# Designing a minibinder against a Methylobacterium fibronectin-binding protein

This site on the fibronectin-binding protein from Methylobacterium is a spread of β-strands and loops where nonpolar side chains lie among charged and polar ones. A binder has to cover the greasy patches while leaving polar groups with either water or a partner.

Target sequence: MKIIFALTALAALTLPAQAIEGRYKVEGQNPGQPQLYKGEAMIKRTGDTYSVVWQIGSGRQIGTGILTGTVLSVVFQATGAPGSGGVASFQVIDDKVTVGKWAVTGGQTVGSEKWSLESGI

Starting 67-residue minibinder: QMSIAEVERKAAEEERFLSRGAGSSSSSGLRSYDDDAPPLSSSEFEEIMDRAIEYMRYQALLRRLQQ

Here is the predicted structure of the unmutated complex.
């Protein structure tokens, strides 16, 4: 006599597309400066982290981020310049990176940055 | 198994790519103002992202190999 367990087929886990990934328009302010800068950023999932690239004018920054709850925390640097980096913290609202603050390593004042999704990946 | 020297060479290769077309970097880390910069094409930005991911991966590997 064989006992047959009913195998409940687990519905295929369709994870939502990782919604914060994509290309964003960015606008922000350097600490203590009234003029707004503009540019773009891209964010992509890399395993359990996120990779970020900023292109702001001719400036290019790269970073690694961790999403904890609704906060994306990013350490960033200019390419090839390890001492030129900093930290940024962004709010994630409705699966989009939205607003954040940043500081360079050793800085005592913060810049701000606003992200608007341009296209998903 | 990559040696430290080989990882350094790979990291330098990606760094050179990522620095092309970039203007002067600010030593203060502040972002420059440039309203007139044309947007990157989708293919350009994706290539830059892929190269940045590789660069950061090689840097992380260097840190492990040098401990």
């Amino acid at each position: 006599m064989k006992i047959i367990f009913a195998l409940t087929a687990l519905a295929a886990l369709t994870l939502p597309a990782q919604a914060i990934e994509g290309r964003y328009k960015v606008e922000g302010q350097n600490p203590g400066q009234p003029q707004l800068y503009k540019g773009e950023a891209m964010i992509k999932r890399t395993g359990d982290t996120y990779s970020v690239v900023w292109q702001i004018g001719s400036g290019r920054q790269i970073g690694t981020g961790i999403l904890t709850g609704t906060v994306l925390s990013v350490v960033f640097q200019a390419t090839g310049a390890p001492g030129s980096g900093g930290v940024a913290s962004f709010q994630v609202i409705d699966d989009k990176v939205t607003v954040g603050k940043w500081a360079v390593t050793g800085g005592q004042t913060v810049g701000s940055e606003k992200w608007s999704l341009e296209s998903g990946i | 198994q990559m040696s430290i020297a080989e990882v350094e060479r790979k990291a330098a290769e990606e760094e050179r790519f990522l620095s092309r077309g970039a203007g002067s970097s600010s030593s203060s880390g502040l972002r420059s103002y440039d309203d007139d910069a044309p947007p990157l094409s989708s293919s350009e930005f994706e290539e830059i992202m892929d190269r940045a991911i590789e660069y950061m991966r090689y840097q992380a590997l260097l840190r492990r190999l040098q401990q």

The binder's first helix sits by target T79 and G80, a long loop reaches target N30, Y37 and W102, and the second helix crosses the strands bearing target M42, V53 and I62. All structures and outcomes here are computed predictions about the interface, not measurements. Each trial is made from, and compared with, the working design, meaning the best so far.

## L18F/D35H/F45Y

L18F/D35H/F45Y ranks far lower than the start. In the second helix, tyrosine loses the contacts F45 makes with target A41 and V53, perhaps because its hydroxyl fits poorly there. In the first helix, F18 stays against target R60 but loses the backbone hydrogen bond to it. Binder loop position 35 has no steady contact either way.

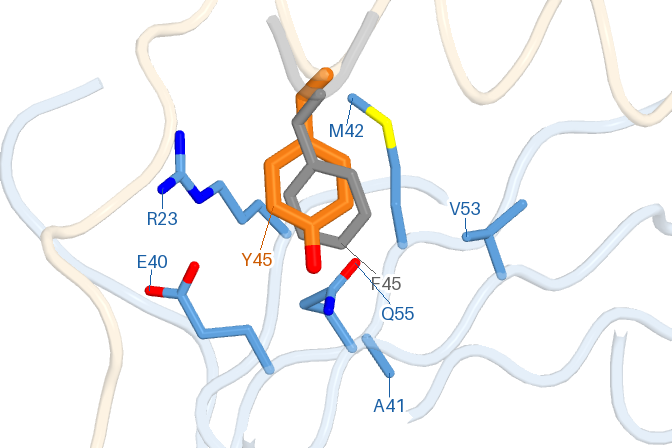
F45Y, with the old side chain gray, the new one orange, and target residues including R23, A41, M42 and V53 blue. These views use one predicted model apiece and draw its polar contacts as dashes; only those that persist from model to model count as bonds in the text.

## S32L/D35E/Y55N

S32L/D35E/Y55N underperforms in silico. Binder Y55, in the second helix, rests against target I62, which the smaller, polar asparagine hardly reaches. Lost nonpolar cover is a plausible cost, since in the binder's loop position 32 stays marginal and position 35 unengaged.

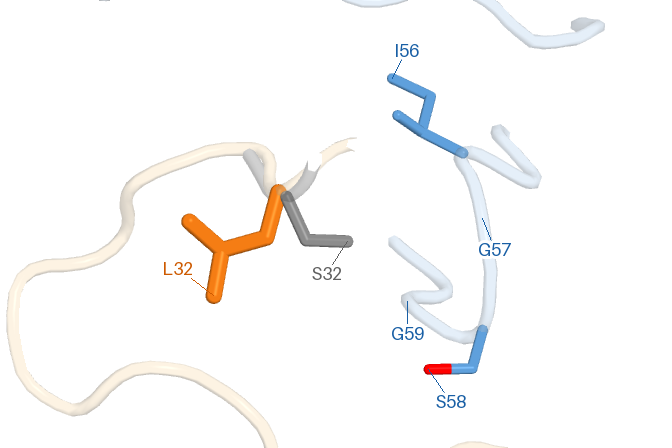
S32L beside target I56, G57, S58 and G59.

## S19T/A22V/S27M

S19T/A22V/S27M is predicted to boost binding and becomes the working design. Binder T19, in the first helix, firms up a faint contact with target T79. In the loop, V22 meets target R60 where alanine only grazed target S58, and M27 reaches target A81 where serine had no partner. Each change adds nonpolar surface, so any could contribute.

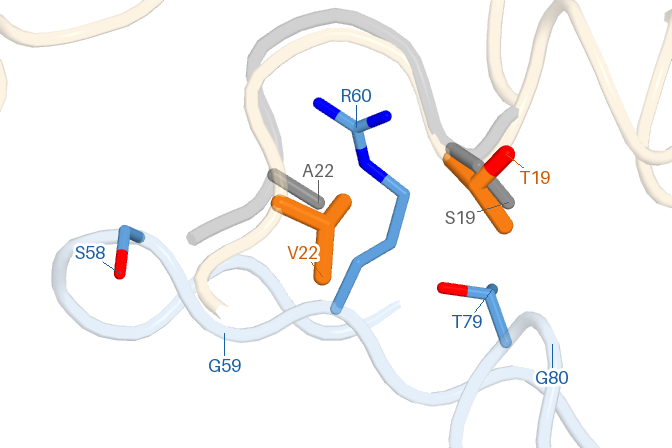
A22V and S19T near target S58, R60 and T79.

## G23Y/F45I/A52G

G23Y/F45I/A52G gives a poorer predicted binder. Binder Y23 touches target S58 without glycine's backbone-to-backbone hydrogen bond. I45 in the binder keeps target R23 and M42 but gives up E40, A41 and V53, and removing the methyl at binder position 52 ends its contact with target I62.

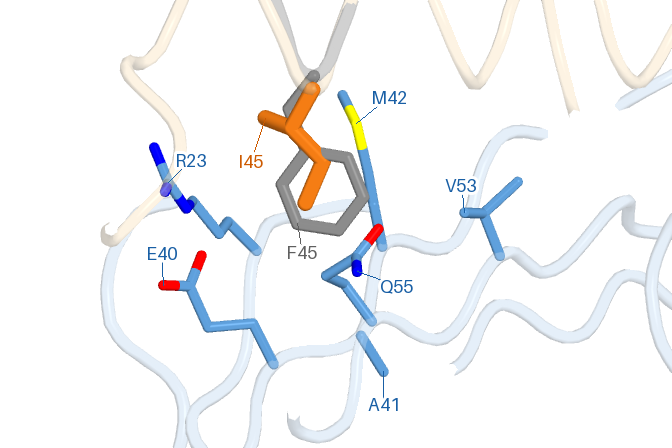
F45I among target R23, E40, A41, M42 and V53.

## M27Y/L30Y/L40N

M27Y/L30Y/L40N ranks about level and is not kept. Binder Y27 adds a backbone hydrogen bond to target S84, and binder Y30 extends leucine's contacts to target P31 and V104. Asparagine at 40 trades contact with target Q55 for a backbone hydrogen bond to target E40. These extra loop contacts bring no net gain, for no evident reason.

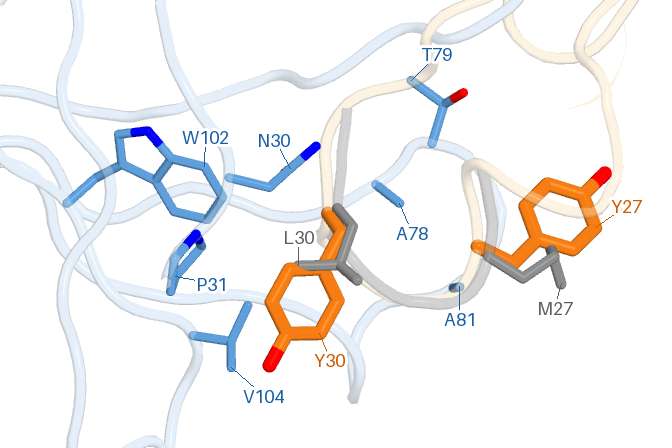
L30Y and M27Y near target N30, P31, A81, W102 and V104.

## S26A/F45M/I48V

S26A/F45M/I48V is predicted to be tolerated, and the working design stands. Binder M45 retains target R23, A41, M42 and V53 while exchanging E40 for Q55, suggesting that a long, flexible nonpolar chain can replace the ring. Binder V48 keeps target R60 and adds V53; the binder's position 26 stays peripheral.

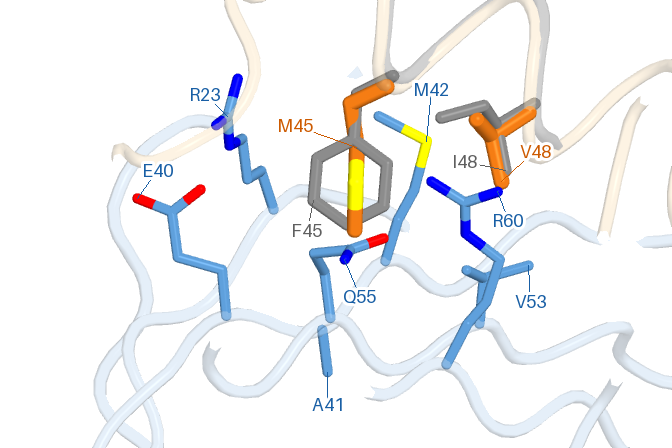
F45M and I48V with target M42, V53, Q55 and R60.

## M27A/Y33L/I48V

With M27A/Y33L/I48V, predicted binding is about unchanged, and nothing is carried forward. Alanine at 27 loses target A81, leucine at 33 touches target Y37 as well as Q35, and valine at 48 still meets target R60. The binder's M27 contact thus looks dispensable, unless another change compensates.

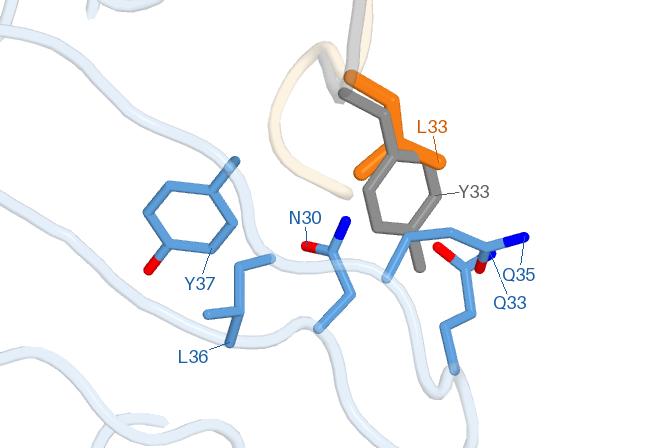
Y33L beside target Q33, Q35, L36 and Y37.

## T19D/G21Y/M49E

T19D/G21Y/M49E is predicted to be severely damaging. Binder M49, in the second helix, spans target M42 to K44 and S51 to V53. Glutamate hydrogen-bonds to target S51 but loses I43 and V52, and probably pays to shed water beside nonpolar side chains. Binder D19 now hydrogen-bonds to target T79, while binder Y21 makes only glancing contacts.

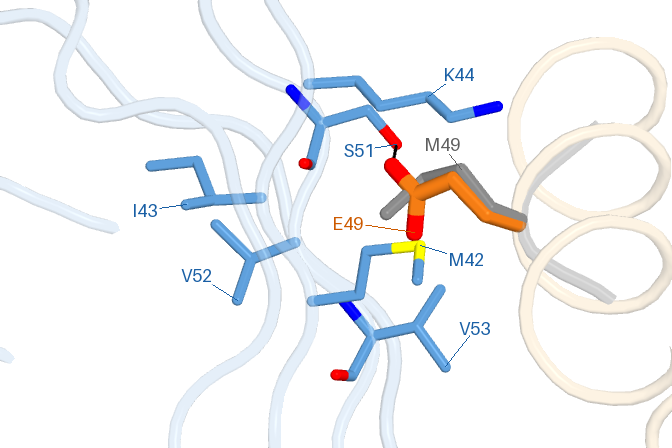
M49E over target M42, K44, S51 and V53.

## Y33W/F45V/A52Q

Y33W/F45V/A52Q falls far below the working design in rank. Of phenylalanine's partners, the short valine retains only target M42. Tryptophan adds target Y37 and glutamine adds target V53, yet binder M49, I53 and M56 lose target I43, S51 and I62 respectively. The second helix may be seated less snugly.

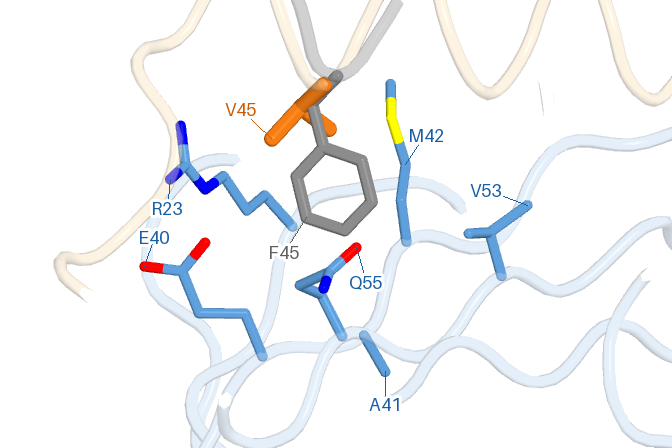
F45V among target R23, A41, M42 and V53.

## T19W/E46R/I53H

T19W/E46R/I53H is predicted to diminish binding sharply. Reversing the charge at binder position 46, in the second helix, removes a salt bridge to target K44 and weakens contact with target M42. Histidine replaces isoleucine's nonpolar contact with target S51 by a hydrogen bond. Either change may outweigh tryptophan's added reach to target G80.

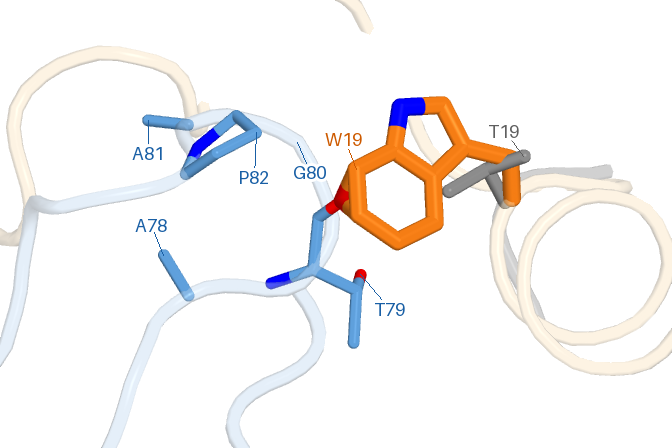
T19W near target T79, G80 and A81.

## S26F/G29N/I48E

S26F/G29N/I48E underperforms badly in silico. The new residues look productive: phenylalanine meets target G59, asparagine meets target S84 and V104, and glutamate forms a salt bridge with target R60. The cost may lie elsewhere. Binder V22 loses target R60, binder G23 its hydrogen bond to target S58, and binder F45 target V53, while binder R20 approaches the like-charged target R60.

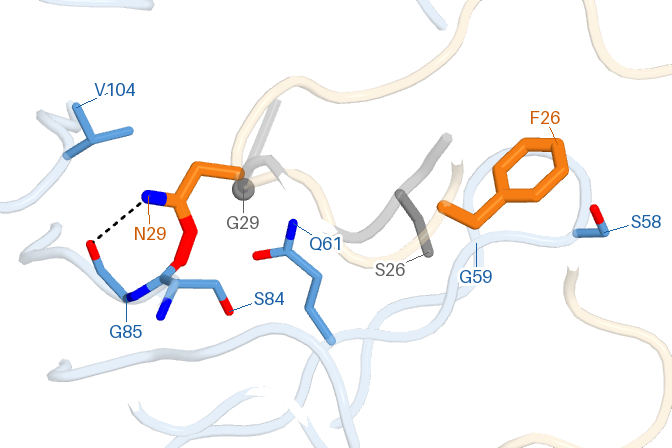
G29N and S26F with target G59, Q61, S84 and V104.

## R31Q/Y33F/I53G

R31Q/Y33F/I53G makes a much poorer predicted binder. The binder's loop residue R31 lies against target Y37, I56 and W102, makes a backbone hydrogen bond to target N30 and pairs with target E113. Shorter, neutral glutamine only touches N30. Glycine at 53 also loses target T46 and most contact with S51, whereas phenylalanine at 33 keeps target Q35.

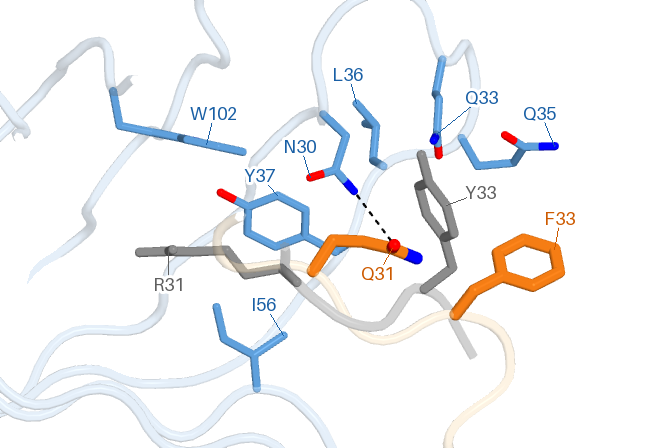
R31Q and Y33F near target N30, Q35, Y37 and W102.

## E15W/R31K/I48V

E15W/R31K/I48V performs about the same in silico and is not adopted. Lysine preserves arginine's contacts except target I56, including the salt bridge to target E113. This suggests that a positive charge on a long chain suits this aromatic and acidic spot. Binder W15, in the first helix, meets target T79 instead of skimming G80, and binder V48 keeps target R60.

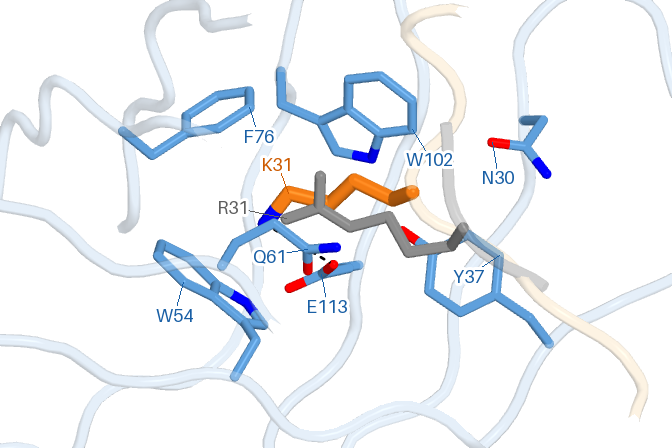
R31K among target N30, Y37, W102 and E113.

## R31F/S41W/F45D

For R31F/S41W/F45D, the predicted damage is large. The binder shifts on the target, and its F31 finds no steady partner. Aspartate at 45 pairs with target R23 but loses E40, A41 and V53. Tryptophan at 41 reaches target G22 and M42, while the binder's loop loses contacts with target N30, G57 and S58.

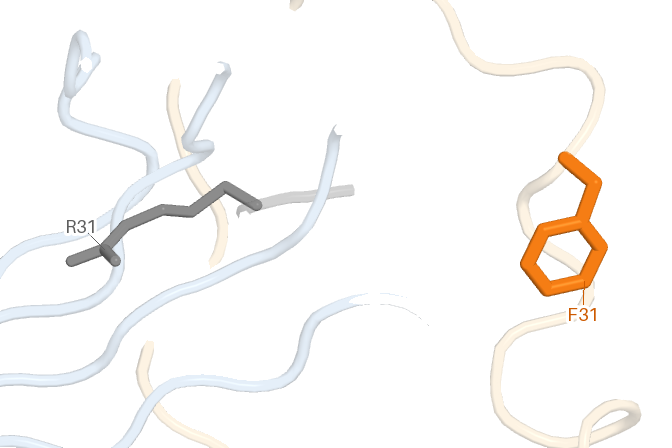
R31F, with the old binder laid onto the new pose and no target residue close enough to draw.

## G23P/G29A/L30E

G23P/G29A/L30E strongly outperforms the working design in silico and replaces it. Where glycine only brushed the surface, binder A29 makes a backbone hydrogen bond to target S84 and nestles against target G85 and V104. Proline touches target S58 without the former backbone bond, and glutamate keeps target W102 but loses N30.

Nearby, binder S26 and S28 gain hydrogen bonds to target S58 and Q61 respectively, and binder R31 reaches target W54. Replacing flexible glycines may settle the loop into a better-fitting shape, though no single change can take the credit.

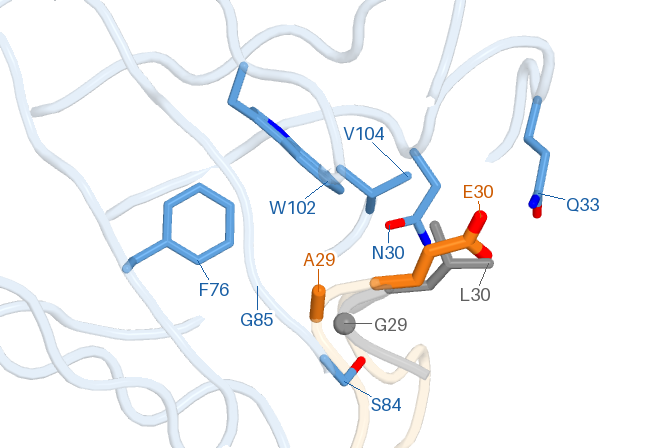
G29A and L30E near target S84, G85, W102 and V104.

## L40S/E46Y/M49V

L40S/E46Y/M49V ranks lower and is dropped. Valine, shorter than methionine, loses target I43, S51 and V52. Serine gives up leucine's contact with target Q55 and the backbone hydrogen bond to target R23, while tyrosine simply maintains contact with target M42. Binder F45 also loses target V53, so thinner coverage of the strands is a likely cause.

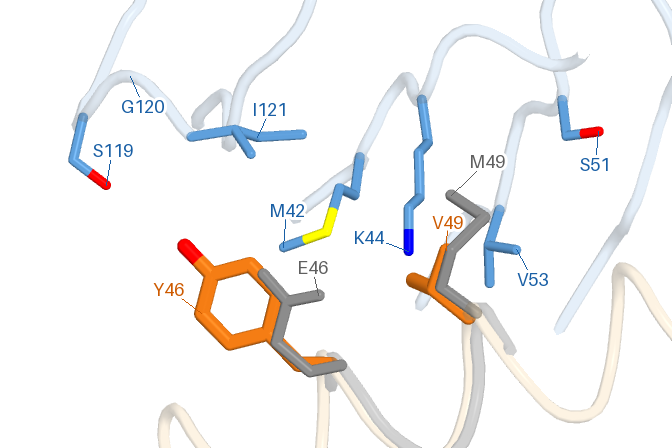
M49V and E46Y with target M42, K44, S51 and V53.

## S19T/A22V/G23P/S27M/G29A/L30E

The best design overall carries these six changes, ranks far higher than the start and has a confidently predicted interface.

Final sequence: QMSIAEVERKAAEEERFLTRGVPSSSMSAERSYDDDAPPLSSSEFEEIMDRAIEYMRYQALLRRLQQ

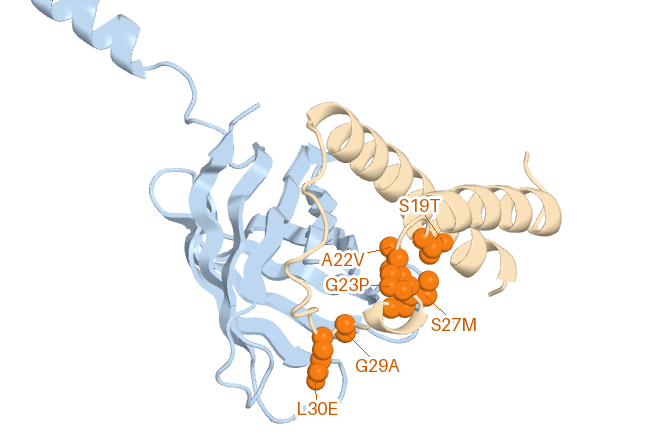
The final complex, with the target pale blue, the binder pale orange and side chains that differ from the start as orange spheres.

## What this target wants from a binder

Because changes came in groups, the preference at each position is an inference. On the binder's second helix, the predictions favor nonpolar side chains with enough reach to cover target M42 and V53: phenylalanine or methionine at 45, and methionine at 49. Isoleucine or valine serves at 48, and binder A52, I53, Y55 and M56 extend this face toward target T46, S51 and I62.

In the binder's loop, they favor arginine or lysine at 31, lying against target Y37 and W102 and paired with E113. They also favor binder P23, A29 and E30 together, and the modest added bulk of T19, V22 and M27 as a set.

The predictions argue against losing the positive charge at binder position 31, placing tyrosine, aspartate or a β-branched residue at 45, shortening 49 or 53, putting glutamate at 48 or 49, and reversing the charge at 46. A new hydrogen bond or salt bridge is no assurance of better predicted binding when the surrounding contacts give way.